# Variants of an antibody Fv against a DUF982 domain-containing protein

The target, a DUF982 domain-containing protein: MEVQSMLLNDVKWEKPVTISLQNGAPRIFNGVYEAFDFLQHEWPARGDRAHEQALRLCRASLMGDVAGEIARTAFVAASRQAHCLMEDKAEAPNTIAS

The starting antibody Fv: VH: QVQLQESGPGLVKPSETLSLTCTVSGFSIKGKSWHWVRQAPGKGLEWLGVIFEPDFPFYNTPFTSRLTISVDTSKNQFSLKLSSVTAADTAVYYCARLSVSGIQHWGQGTLVTVSS VL: EIVLTQSPDFQSVTPKEKVTITCRASQSVRNYLHWYQQKPDQSPKLLIKHASELASGIPSRFSGSGSGTDFTLTINSLEAEDAATYYCQQALSIPITFGQGTKLEIK

Predicted starting complex, target first:
Amino acid sequence: MEVQSMLLNDVKWEKPVTISLQNGAPRIFNGVYEAFDFLQHEWPARGDRAHEQALRLCRASLMGDVAGEIARTAFVAASRQAHCLMEDKAEAPNTIAS
Amino acid sequence: QVQLQESGPGLVKPSETLSLTCTVSGFSIKGKSWHWVRQAPGKGLEWLGVIFEPDFPFYNTPFTSRLTISVDTSKNQFSLKLSSVTAADTAVYYCARLSVSGIQHWGQGTLVTVSS
Amino acid sequence: EIVLTQSPDFQSVTPKEKVTITCRASQSVRNYLHWYQQKPDQSPKLLIKHASELASGIPSRFSGSGSGTDFTLTINSLEAEDAATYYCQQALSIPITFGQGTKLEIK
């Protein structure tokens, strides 16, 4: 019941978030629902504040209370603290050539 | 018909704690986010903070050390406490239901005066 | 923090004239920009949501436009009851922020 109500408010992000899984494979998240599902069921770190904040803000976004970008920011912060965020800027060698 | 109504003392002494309650009727507070906004006399609107029911608050930066927002789901109410008040905290305080589509419901507002 | 700057701060206007109020955001708020009307001793009232969508019960003489960083509230034929203070507000990020307000008075 609640999950279906939240799906009505799933807003895709303009810029996706990419996570490096334990096996090294990248996983791309295009929106709040995908991130929320991962935070609930597949999250590799547990009990920290950043994870809880990401869960709450993703849920709030799916309920229409906050913008999807607020949820994205929280998911990025949690992913960075868990050391699994793949940042394009930090991983892109284009700046080395200039 | 969603209605929000602020209640609490209209006069608070400096250094004491300002305490307000918002009663929500016509809508369940459960699973939603709830906001406080204030307006000093003759001034603009200032967002104070939000609580994501049941217990996940966020406060505007100037208030992080003094502000507490809480929820009592059984009474369908949420509350504000602002400690160590000064004359600068004199304002009309609004409770609000805010979503990505803006604030659809405002309380009537309650003036709180901080004075000796 | 996203800062919203309104212009003008104050305007004295003649009935039936067109009024334009602007709101500039310090960074993009996409279309998560809302407008409120506040009359003396009243709570604010939602006028425009998502930059351009009229809220329920709002007269069609009000309109909004813009996206990203530059937004405009327009009153096409001002009426005496439109004397009020107008605020823009962004809902893209926490903290939630408001513009400083624009006061309209009738000449």

The site on the target combines the helical residues Q53, R56, L57, A60, M63, E69 and I70 with the loop residues K12, E14, G64, D65, V66 and A67. Binder residues are marked VH or VL, unmarked residues are the target's, and numbering is sequential along each chain. Everything said here about structures and binding comes from computational prediction, with nothing measured. Each variant is made from and compared with the working design, the best one so far.

1. Is binding to the target enhanced by VH F52R? No, it is predicted to be diminished. The replacement trades an aromatic ring in CDR-H2 for a flexible, positive side chain. Neither the start nor this variant can be placed reliably on the target, so contacts cannot explain the result.

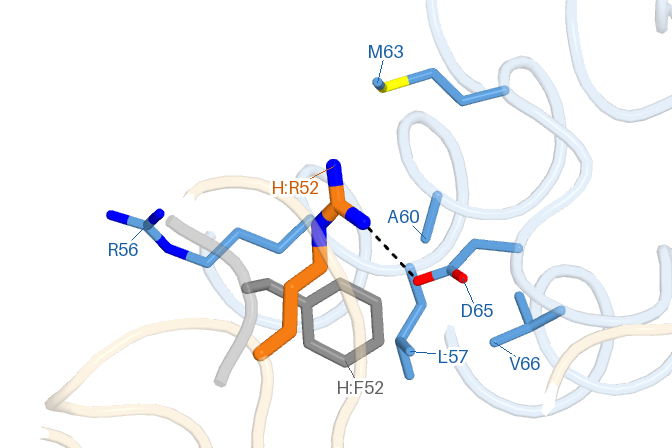
VH F52R with target R56, L57, A60, M63, D65 and V66, showing the old side chain in gray, the new one in orange and target residues in blue. In every panel, a dashed line is a polar contact in that particular model; the text goes by what most predictions agree on, which may be fewer bonds.

2. Is VH V100P bad news for binding? Yes, the prediction is unfavorable. Proline restricts the CDR-H3 backbone and removes an amide hydrogen. Either might matter, but the binding geometry is uncertain both before and after.

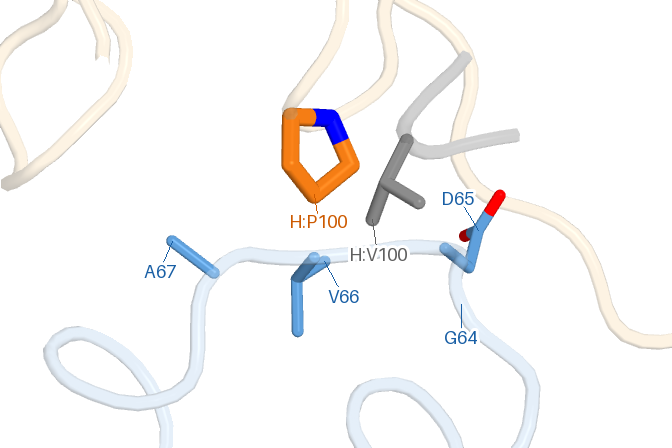
VH V100P with target G64, D65, V66 and A67.

3. Does VH S33I + VL I94L improve binding, or is it a liability? It is a predicted liability. A small hydroxyl side chain in CDR-H1 becomes bulky and nonpolar, while a CDR-L3 side chain shifts its branch point. There are no dependable contacts to consult, and the two effects cannot be separated.

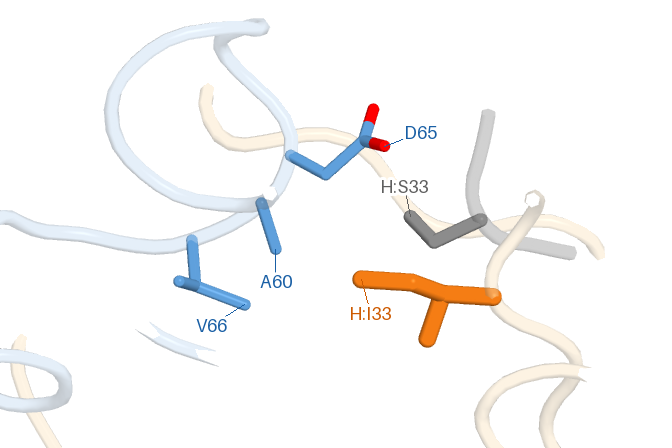
VH S33I with target A60, D65 and V66.

4. Does VH K32A bind better or worse than the working design? Worse; computed binding drops. CDR-H1 gives up a long, positive side chain for a methyl group. With no trustworthy model of either complex, the cause remains open.

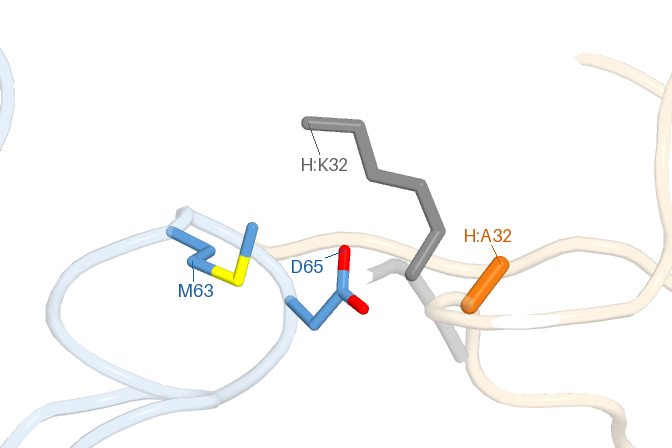
VH K32A with target M63 and D65.

5. Could VH R97Y weaken the interaction? Yes, it is expected to. A neutral aromatic ring takes the place of arginine in CDR-H3. The positive charge may be useful here, although the placement is too uncertain to identify a partner.

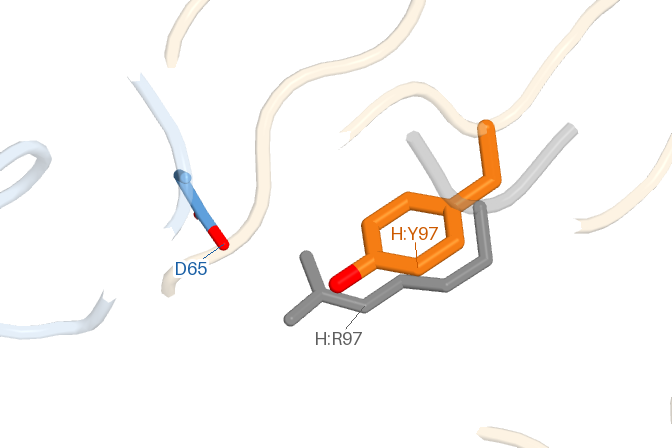
VH R97Y with target D65.

6. Does VH D55R retain less affinity than the working design? Yes, it is predicted to retain less. This replacement reverses a charge in CDR-H2 and lengthens the side chain, again without reliable contacts to explain the loss. The start remains the working design.

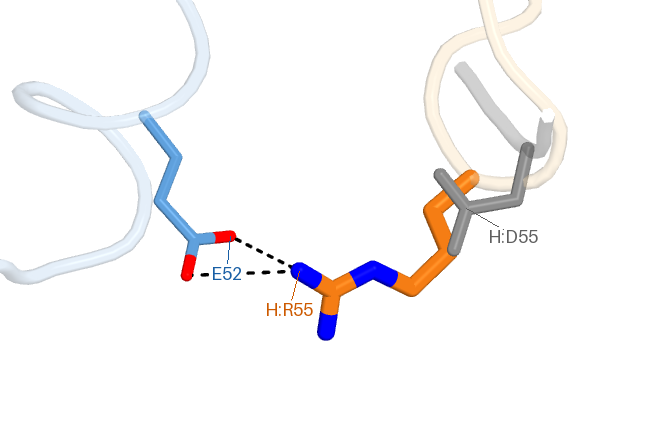
VH D55R with target E52, the old binder superimposed on the new pose.

7. Is binding enhanced by VH S99R? Yes, predicted binding is enhanced. With serine at this CDR-H3 position, the Fv has no well-defined placement. VH R99 forms a salt bridge with D65, hydrogen-bonds to the backbone of M63 and G64, and rests against G64. Arginine's reach, charge and several hydrogen-bond donors plausibly anchor the Fv on this acidic loop. The variant becomes the working design.

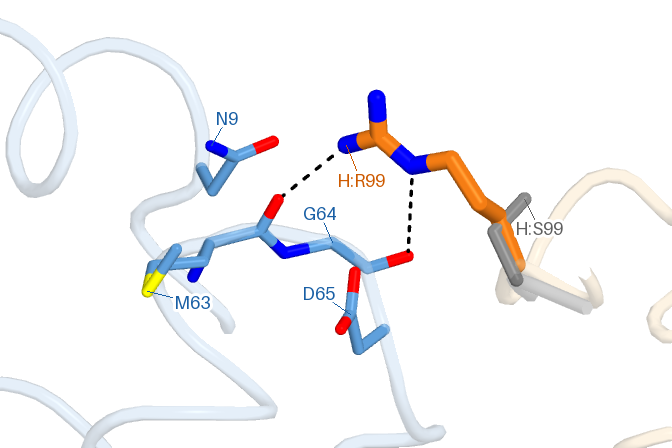
VH S99R with target N9, M63, G64 and D65.

8. Is VH R97L bad news for binding? Yes, predicted binding is far worse. In the working design, VH R97 of CDR-H3 also forms a salt bridge with D65. Leucine cannot supply that charge, and the complex is no longer modelled with confidence. This suggests that D65 needs both arginines, and it fits the earlier loss with tyrosine.

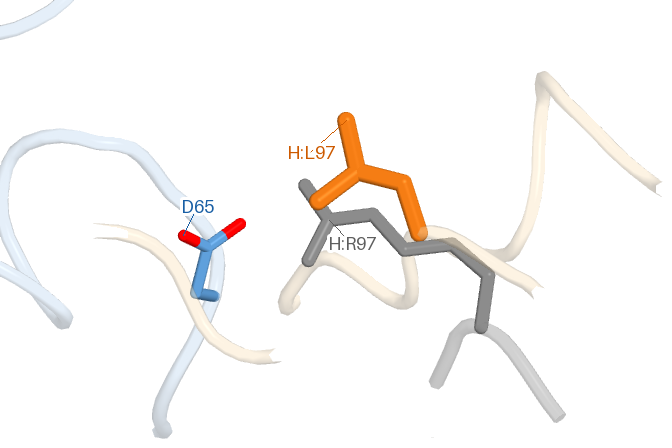
VH R97L with target D65.

9. Does VH R97N + VL A91R improve binding, or is it a liability? It is a large liability in the prediction. Asparagine is polar but cannot reproduce the salt bridge to D65. In CDR-L3, VL A91 only grazes A67, and arginine needs much more room. The variant has no reliable placement. Losing VH R97 could be enough to account for this, so the effect of VL A91R is unknown.

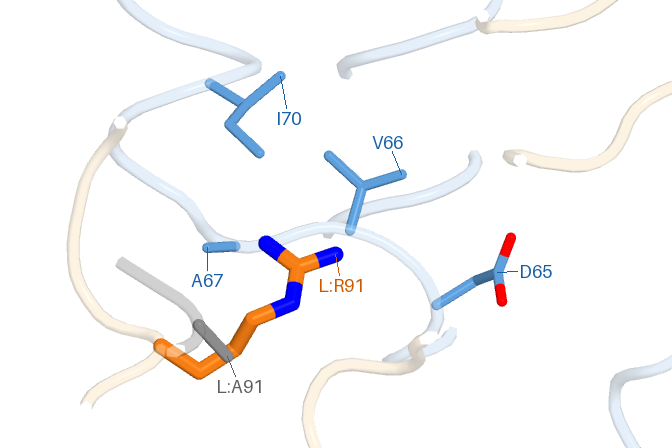
VL A91R with target D65, V66, A67 and I70.

10. Does VL R30K bind better or worse than the working design? Neither; computed binding is about the same. VL R30 in CDR-L1 lies against E14 and forms salt bridges with E14 and E69, whereas lysine keeps just the bridge to E14. One charge pair may therefore be sufficient here. The working design keeps arginine.

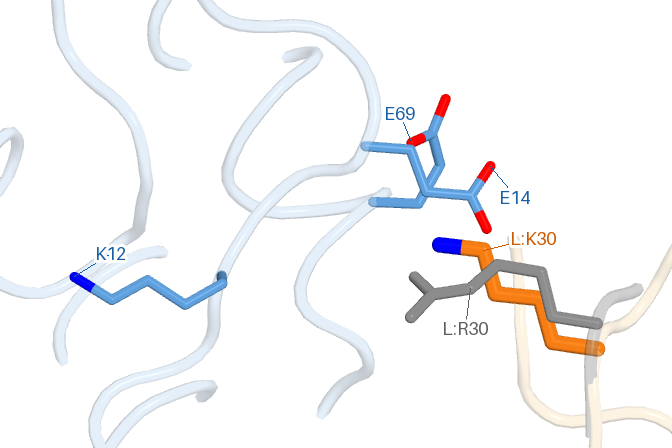
VL R30K with target K12, E14 and E69.

11. Could VH F56L weaken the interaction? Unlikely; it is predicted to strengthen it. Phenylalanine in CDR-H2 sits against Q53, R56 and L57, while leucine touches only Q53 and R56. The smaller nonpolar side chain may fit this helix more comfortably, though the contacts alone do not explain the gain. The replacement is carried forward.

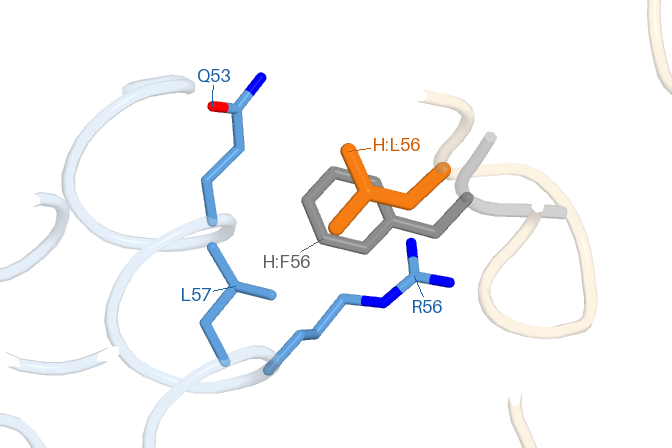
VH F56L with target Q53, R56 and L57.

12. Does VL Y32H + VL I94F retain less affinity than the working design? No, it is predicted to hold more. Histidine in CDR-L1 meets A67 as tyrosine does, and phenylalanine in CDR-L3 meets I70 as isoleucine does. Since the partners are unchanged, a better match of shapes is a possible reason, but neither replacement can be credited alone. Both enter the working design.

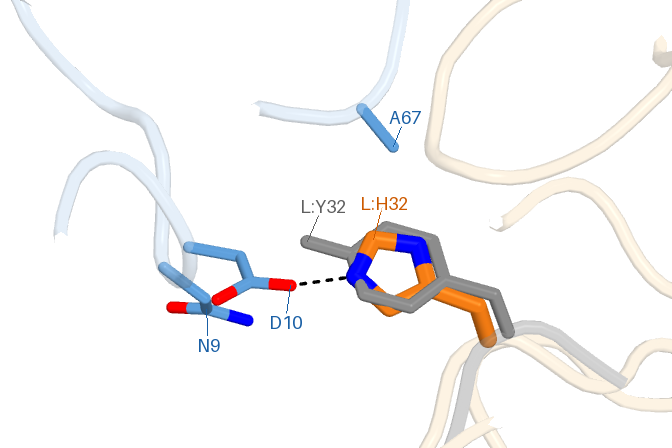
VL Y32H with target N9, D10 and A67.

13. Is binding enhanced by VL H50Y? No, modelled binding is diminished. Neither side chain at this CDR-L2 position makes a lasting contact with the target. Elsewhere, VH V100 gains a contact with A67, so the contacts offer no clear reason for the decline. Histidine stays.

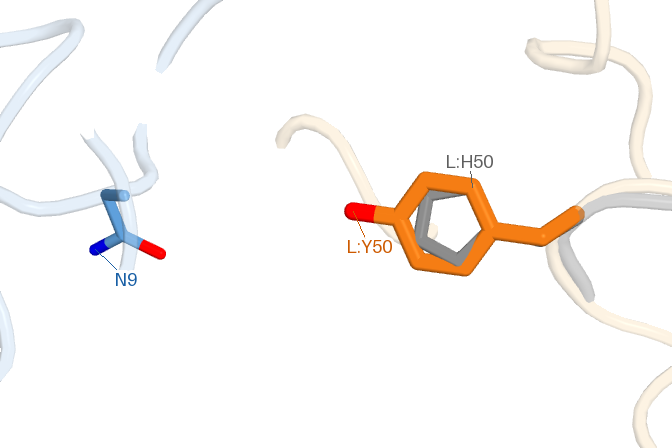
VL H50Y with target N9.

14. Is VH D55E + VH F58W bad news for binding? Yes, binding is expected to suffer. In CDR-H2, VH D55 forms a salt bridge with R56 and VH F58 leans on L57. The longer glutamate merely brushes R56, and the larger tryptophan finds no consistent partner. Size seems to matter even when charge and aromatic character are kept, although either replacement could dominate the loss. Neither is adopted.

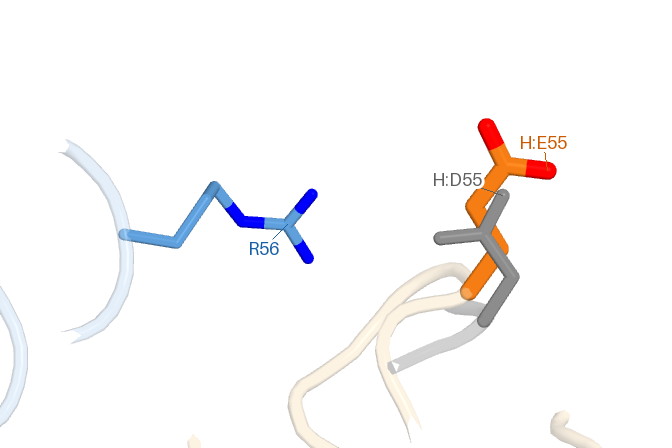
VH D55E with target R56.

15. Does VH F52E + VL R30Y improve binding, or is it a liability? It is a computed liability. VH E52 keeps the backbone hydrogen bond to R56 and adds a salt bridge with it, but loses phenylalanine's packing against L57, A60 and V66. VL Y30 still touches E14 but cannot pair with its charge. Elsewhere, VH L56 gains contact with L57 and VH S33 loses a hydrogen bond to D65. The gains apparently fail to repay these combined losses, and the working design is unchanged.

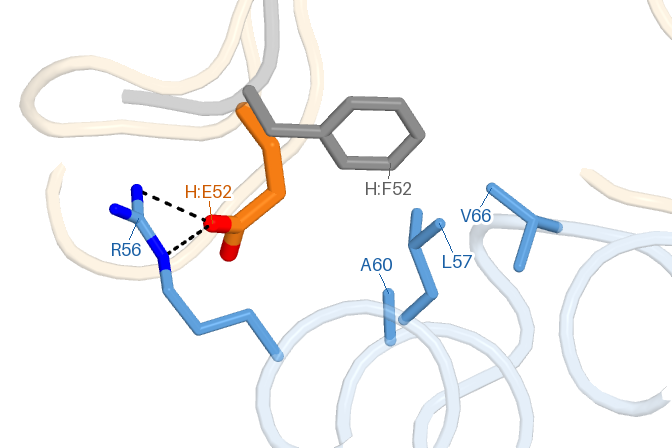
VH F52E with target R56, L57, A60 and V66.

16. Does VH F52Y bind better or worse than the working design? Far worse; predicted binding drops sharply. Tyrosine keeps the backbone hydrogen bond to R56 and the packing against L57, A60 and V66, and VH L56 gains contact with L57, so the contacts do not explain the drop. One possibility is that burying a hydroxyl against this nonpolar patch is costly. That would agree with the poorer variants carrying arginine or glutamate here. Phenylalanine stays.

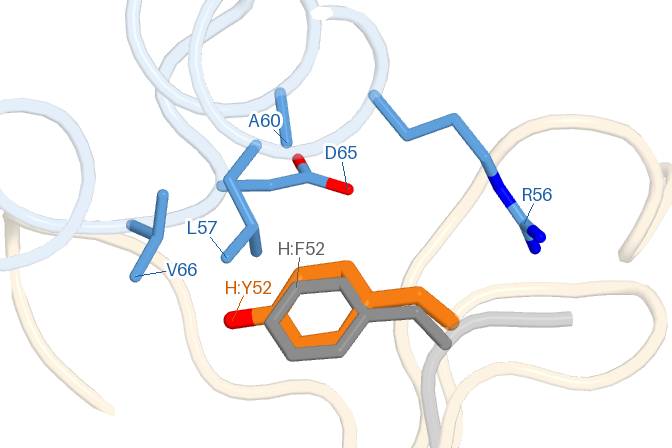
VH F52Y with target R56, L57, A60, D65 and V66.

The best design overall carries VH F56L + VH S99R + VL Y32H + VL I94F and is predicted to bind far better than the start, with a confidently modelled interface. Its sequences are: VH: QVQLQESGPGLVKPSETLSLTCTVSGFSIKGKSWHWVRQAPGKGLEWLGVIFEPDLPFYNTPFTSRLTISVDTSKNQFSLKLSSVTAADTAVYYCARLRVSGIQHWGQGTLVTVSS VL: EIVLTQSPDFQSVTPKEKVTITCRASQSVRNHLHWYQQKPDQSPKLLIKHASELASGIPSRFSGSGSGTDFTLTINSLEAEDAATYYCQQALSFPITFGQGTKLEIK

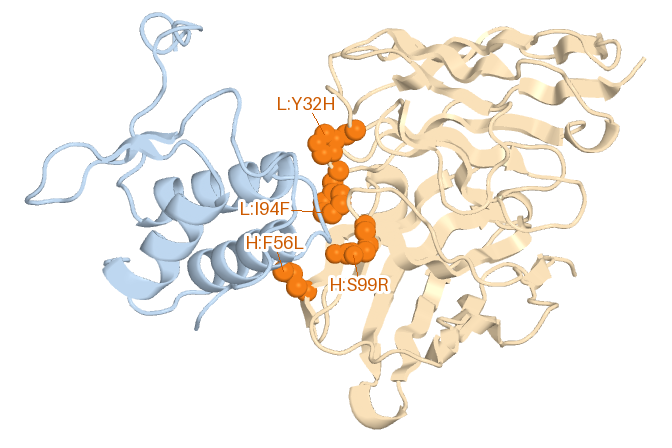
The whole final complex, with the target in pale blue, the binder in pale orange and the side chains that differ from the start as orange spheres.

The predictions favor a binder that surrounds D65 with positive charge and hydrogen bonds. Arginines at VH 97 and VH 99 supply the salt bridges, and VH R99 also reaches the backbone of M63 and G64. The small VH S33 hydrogen-bonds to D65, while VH V100 makes a backbone hydrogen bond with G64 and lies against G64 and V66.

Along the helix from Q53 to A60, they favor phenylalanine at VH 52 over the nonpolar patch of L57, A60 and nearby V66, and leucine at VH 56 against Q53 and R56. The short, acidic VH D55 pairs with R56, and VH F58 covers L57. On the light chain, either arginine or lysine at VL 30 suits E14, and VL L92 rests on E69. VL H32 and VL F94, against A67 and I70, are favored as a pair.

The predictions argue most strongly against removing the charge at VH 97 or adding a polar group at VH 52. They also disfavor proline at VH 100, arginine at VH 55, alanine at VH 32, tyrosine at VL 50, and enlarging VH 55 and VH 58 together.